Q: The target is the cyanobacterial heterocyst frequency control protein PatD: MILSEDRRQCYQELQRALEQLQRTAAQDNLDRAALAIEYTKVQQFFGNQIMKAESDELDASETPPEQSYLTEIHKQLRLLGTDVTFLQASRQPATAEARQTATIARLNTLIGYCGALLQKNSGSSGPAQIQN

The starting design is a 65-residue minibinder: MSKAEEVKSELQSELQKAKDAGVDIDVIEALMNELEALIDSYDLDDDEMDYILDEFKAFVKEAIQ

Backbone model:
Amino acid sequence: MILSEDRRQCYQELQRALEQLQRTAAQDNLDRAALAIEYTKVQQFFGNQIMKAESDELDASETPPEQSYLTEIHKQLRLLGTDVTFLQASRQPATAEARQTATIARLNTLIGYCGALLQKNSGSSGPAQIQN
Amino acid sequence: MSKAEEVKSELQSELQKAKDAGVDIDVIEALMNELEALIDSYDLDDDEMDYILDEFKAFVKEAIQ
Repeated sequence: MILSEDRRQCYQELQRALEQLQRTAAQDNLDRAALAIEYTKVQQFFGNQIMKAESDELDASETPPEQSYLTEIHKQLRLLGTDVTFLQASRQPATAEARQTATIARLNTLIGYCGALLQKNSGSSGPAQIQN
Repeated sequence: MSKAEEVKSELQSELQKAKDAGVDIDVIEALMNELEALIDSYDLDDDEMDYILDEFKAFVKEAIQ
């Protein structure tokens, strides 16, 4: 997969923001307000810098390997939003802990997709993963 | 009936459980409406829709307790 320099930098920034969000999500004393704020920044960055720019550039042609990852990242980011919403609404510690675990797992998946996209000059293919 | 329509129907059924239990449903209904909007907006696959439904069921169960 070959990304433009601007696209590569965008996915690097997205990956860094997701890693920060994951550090926040993994705190022993989870700061739910900080998690929500950091999620909103990630979603706004993705929408403004990655999805809007792609729509403008890909009107006439597509980059199929990138598009496949991007479609999945878009979907998983919206599901991450539901994770954060459910965490904010949690009333019981056991429910909150389960939702925190699910949130961390989704962040691992998203960070992995960014990592696969950023594999350059190594002949990386699309999301040809075996799910376990 | 599509999976999305099936899941939305089950979300409504969960809201009815909360109504039958006599709890305040305003937050539950608002969340259900947000989840329905997500289903309509993002072409979720079956596993993702099942996840949303399972989480909403857990939310309603917690609210009824």

Where do they meet?

A: On a mostly helical surface of PatD, running from H74, K75 and R78 past L79, T82, D83 and F86 to a loop bearing R91 and Q92, followed by T95 and R99. The binder faces it with its second and third helices and the loop between them. Every residue named with a number above 65 is the target's, and the rest are the binder's. All structures and binding effects here are computed, not measured.

Q: Say whether E48D, Y51W and E62L together raise predicted binding.

A: They don't; they lower it sharply. In the parent, meaning the best design so far, these third-helix residues supply a salt bridge to target K75 and hydrogen bonds to D83 and the backbone of R91 and Q92. The candidate cannot be placed reliably, and no single replacement can be blamed.

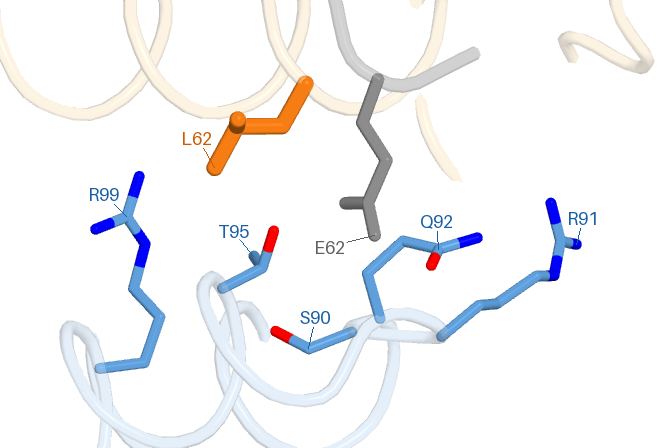
E62L is shown with the old side chain gray, the new one orange, and target S90, R91, Q92, T95 and R99 blue. Each close-up shows one of several predicted models, with close polar atoms joined by dashes; some don't hold up in repeat predictions, and the text doesn't count them.

Q: What does Y42K do to predicted affinity?

A: Leaves it about the same. The loop tyrosine rests against target H74 and R78 and hydrogen-bonds to R78, whereas lysine finds no lasting partner. That suggests the tyrosine contributes little overall. The parent stays.

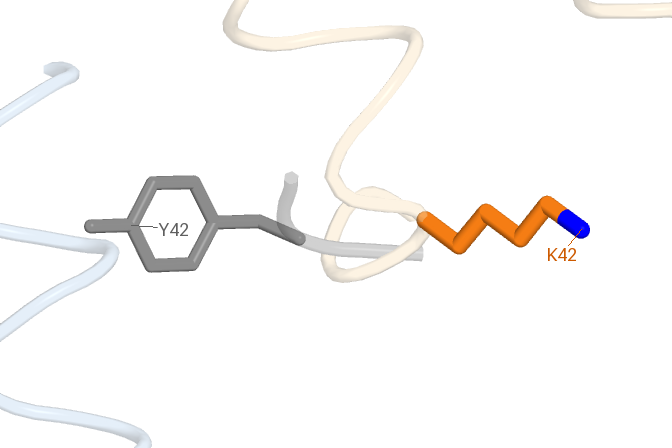
Y42K is shown with the old binder laid onto the new pose and no target residue near enough to draw.

Q: Does D43N reduce affinity?

A: No, modelled affinity seems steady. Either side chain at this loop position only grazes target K75, and the replacement is not kept.

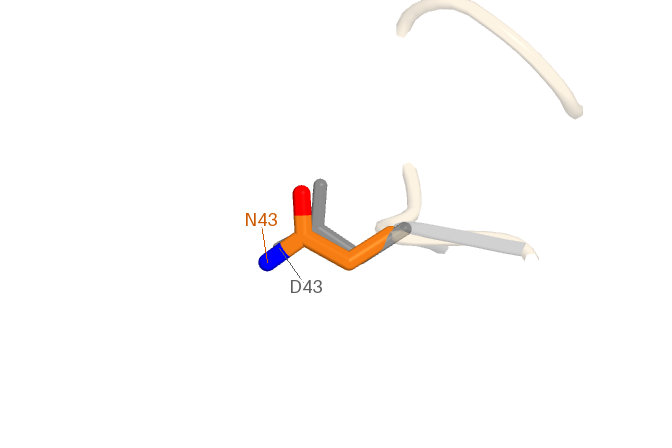
D43N is shown with the old binder overlaid on the new pose and no target residue in range.

Q: Say whether Y42M raises predicted binding.

A: It does, greatly, and this candidate becomes the parent. Methionine gives up the hydrogen bond to target R78 and lies against H74 and K75, while binder D43 gains a backbone hydrogen bond to K75. A flexible, uncharged chain may settle beside this positive patch better than a bulky ring or a positive lysine.

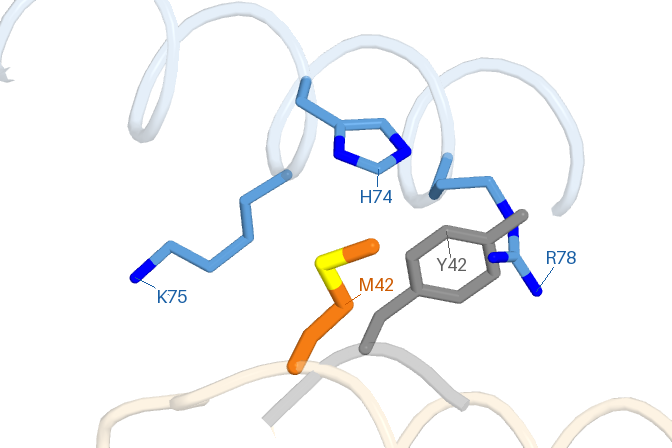
Y42M is shown with target H74, K75 and R78.

Q: What does F56M do to predicted affinity?

A: Reduces it, so phenylalanine stays. Both residues only brush target F86 from the third helix, so the contacts don't explain the loss.

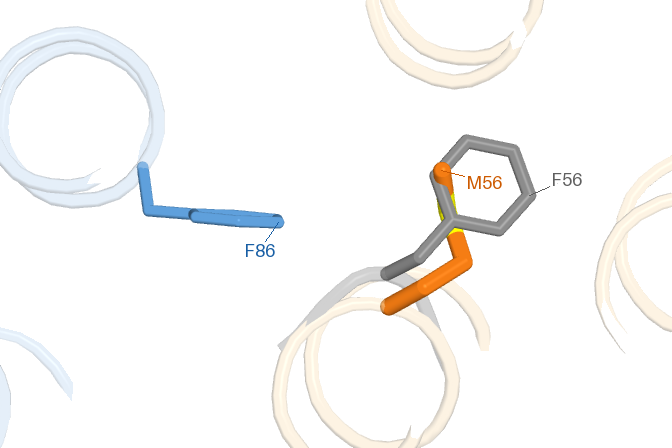
F56M is shown beside target F86.

Q: Does E62F reduce affinity?

A: Yes, predicted affinity falls steeply, and the parent stays. Near the end of the third helix, glutamate hydrogen-bonds to target T95 and the backbone of R91. Phenylalanine leans on R91 and Q92 without those bonds, and binder E55 loses its backbone hydrogen bond to R99. This end of the site probably needs a polar partner.

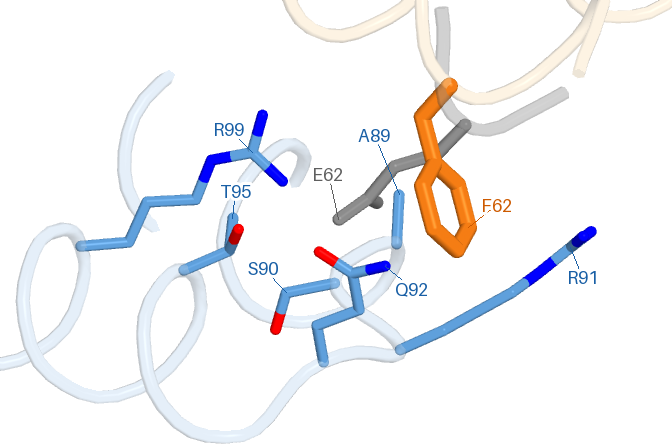
E62F is shown with target A89, S90, R91, Q92, T95 and R99.

Q: Say whether Y51K raises predicted binding.

A: It doesn't; it lowers it greatly and is dropped. Tyrosine's hydrogen bond to target D83 disappears, as does one from binder E48 to Q76. Lysine also sits near target R106, where the like charges probably repel.

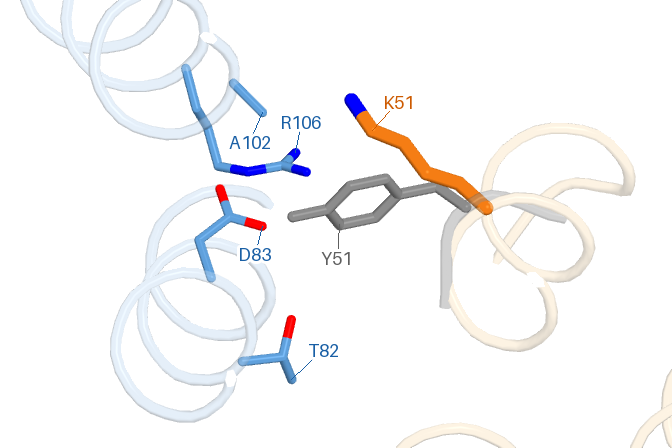
Y51K is shown with target T82, D83, A102 and R106.

Q: What does E55W do to predicted affinity?

A: Reduces it sharply, so the parent stands. Midway along the third helix, E55 touches target F86 and makes a salt bridge and a backbone hydrogen bond with R99. Tryptophan touches both residues but loses both polar links, and its large ring may fit poorly.

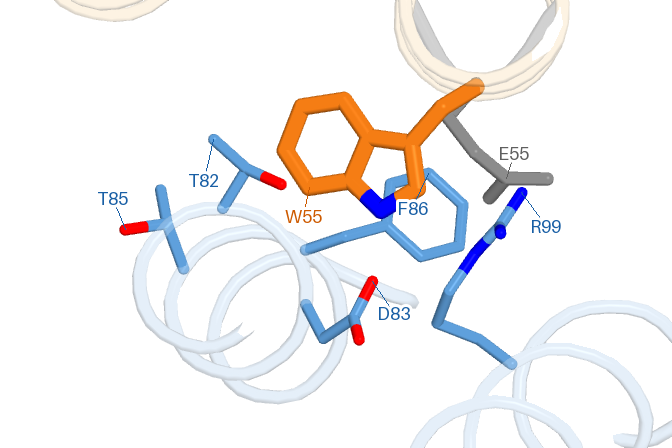
E55W is shown with target T82, D83, T85, F86 and R99.

Q: Does E55L reduce affinity?

A: No, modelled affinity seems to increase, making this the parent. Leucine also lies against target F86 and R99 without the polar links, so tryptophan's trouble is more likely size or shape. Binder S41 and Y51 gain hydrogen bonds to target R78 and R99 respectively, though binder L35 loses touch with T82.

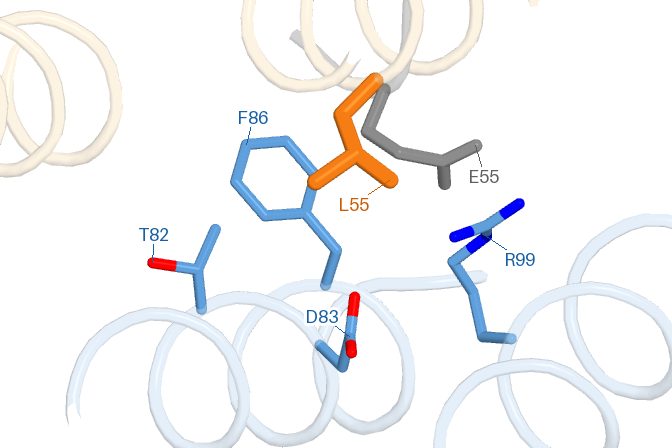
E55L is shown with target T82, D83, F86 and R99.

Q: Say whether E34M, E48N and F59N together raise predicted binding.

A: They do, and all three carry forward. On the second helix, E34 hardly reaches target T85, whereas methionine lies across T82, T85 and F86. N48 keeps contact with target L79, giving up the K75 salt bridge and Q76 hydrogen bond but removing a negative charge near E72. N59 keeps target F86 and loses A89. Binder Y51 also loses its bond to R99, and I52 its contact with L79. Added nonpolar contact and less repulsion may outweigh the losses, but the replacements' shares cannot be separated.

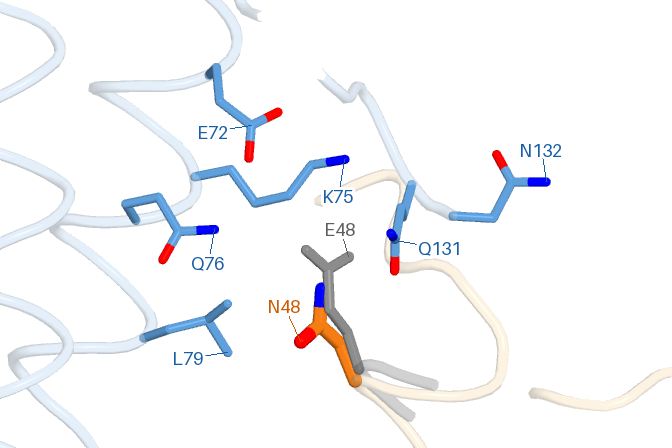
E48N is shown with target E72, K75, Q76, L79, Q131 and N132.

Q: What does D43G do to predicted affinity?

A: Leaves it essentially alone. The loop's backbone hydrogen bond to target K75 gives way to a glancing contact, so that bond seems dispensable here. The parent keeps aspartate.

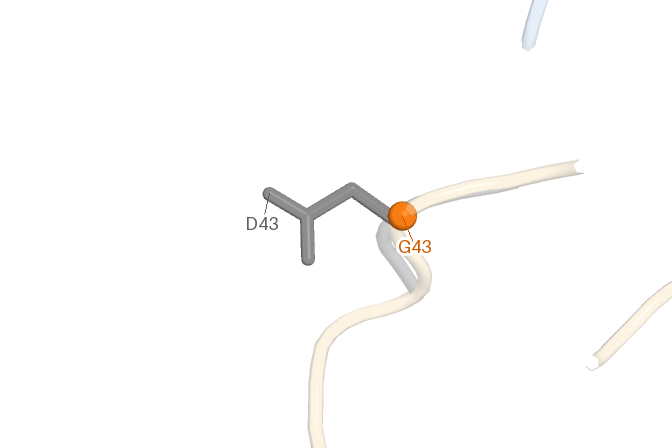
D43G is shown with no target residue close enough to draw.

Q: Do S41R, M42Q and L55V together reduce affinity?

A: Yes, predicted affinity drops far below the parent's, and none is kept. In the parent, S41 hydrogen-bonds from the second helix to target R78, M42 nestles against H74, K75 and R78, and L55 meets F86 and R99. The candidate has no dependable bound arrangement, leaving its contacts and the cause unclear.

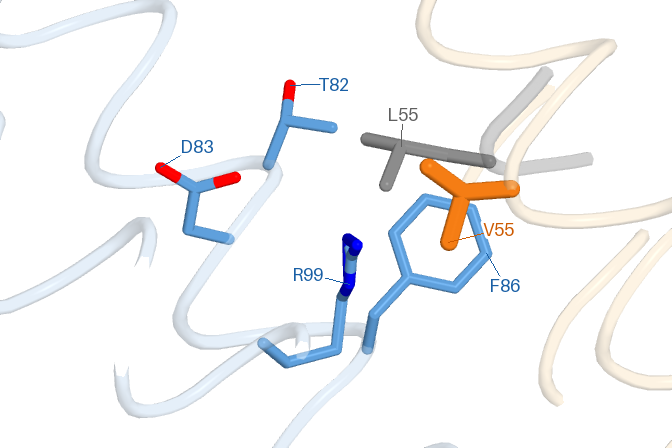
L55V is shown with target T82, D83, F86 and R99.

Q: Say whether A63S raises predicted binding.

A: It doesn't; computed binding is about flat, and alanine stays. Late in the third helix, it only skims target R91, and serine makes no consistent contact, so little seems at stake.

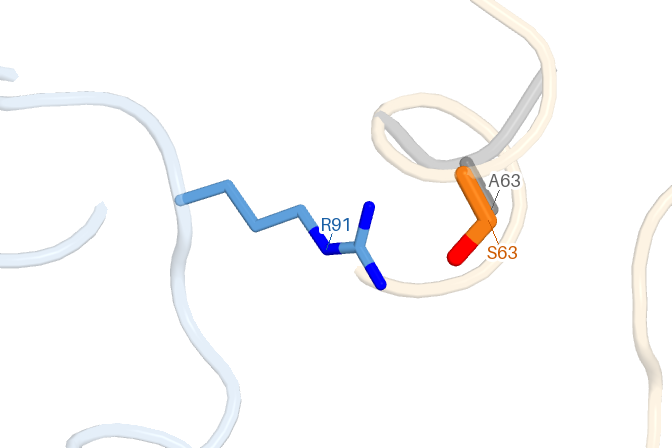
A63S is shown beside target R91.

Q: What does Y51E do to predicted affinity?

A: Reduces it greatly, so tyrosine remains. Glutamate gains a salt bridge to target R106, and binder I52 and E62 pick up contacts with L79 and S90. However, tyrosine's packing and hydrogen bond with target D83 give way to two neighbouring negative charges. With D83 and R106 both close, either charge at binder position 51 probably meets repulsion.

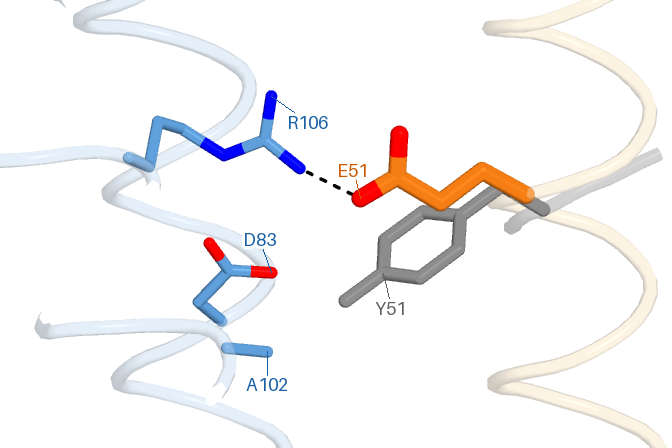
Y51E is shown with target D83, A102 and R106.

Q: Does L38F reduce affinity?

A: No, modelled affinity seems steady, and leucine stays. From the second helix, leucine touches target R78, while phenylalanine also reaches L79 and T82. Binder M34 loses its contact with F86, which may cancel the benefit.

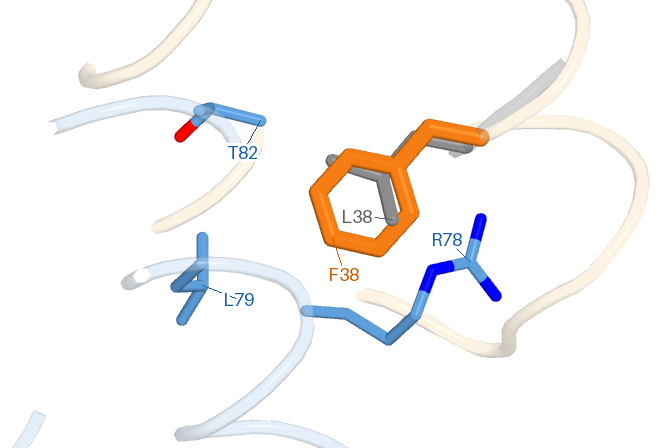
L38F is shown with target R78, L79 and T82.

Q: Say whether D46H raises predicted binding.

A: It doesn't; it lowers it sharply and is dropped. D46 has no persistent target contact, and the candidate's placement is uncertain, so contacts offer no explanation. Aspartate might stabilize the start of the third helix, but that is conjecture.

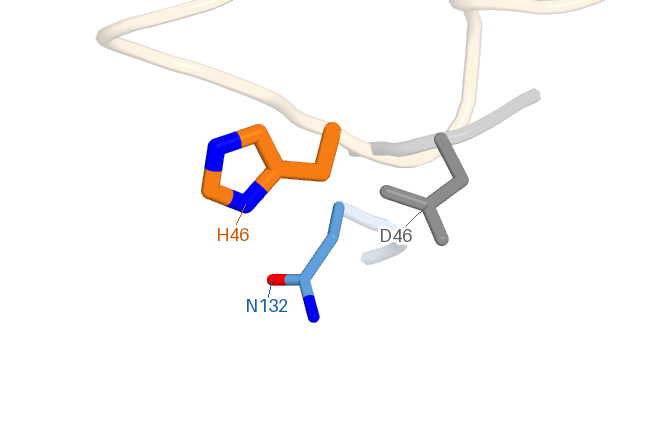
D46H is shown near target N132, with the candidate laid onto the parent's pose.

Q: Which design comes out best overall?

A: The one carrying E34M, Y42M, E48N, E55L and F59N. It is predicted to bind far better than the start, and its interface is modelled with confidence. Its sequence is: MSKAEEVKSELQSELQKAKDAGVDIDVIEALMNMLEALIDSMDLDDDNMDYILDLFKANVKEAIQ

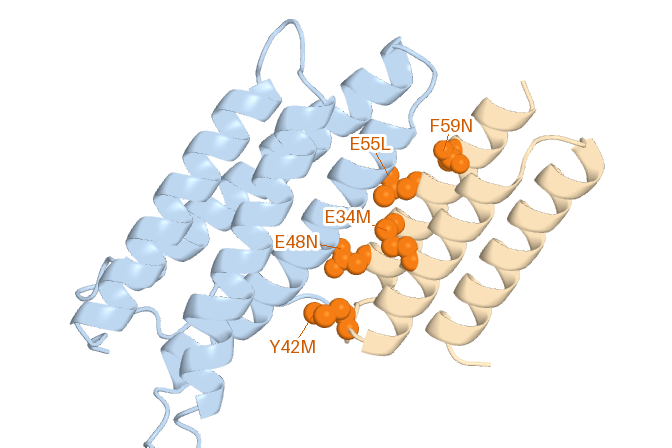
The whole final complex shows the target pale blue, the binder pale orange, and side chains that differ from the start as orange spheres.

Q: What does PatD want from a binder?

A: The predictions favor medium-sized nonpolar side chains at two binder positions: methionine at 42, against target H74, K75 and R78, and leucine at 55, against F86 and R99. Binder L31, M34, L35, F56 and N59 also gather around target F86, although M34, N48 and N59 are supported only as a set.

They also favor keeping two polar anchors: tyrosine at binder position 51, hydrogen-bonded to target D83, and glutamate at 62, bonded to T95 and the backbone of R91 and Q92. They argue against either charge at 51, tryptophan at 55 and phenylalanine at 62, and for retaining binder F56 and D46, whose replacements are costly for reasons the target contacts do not reveal.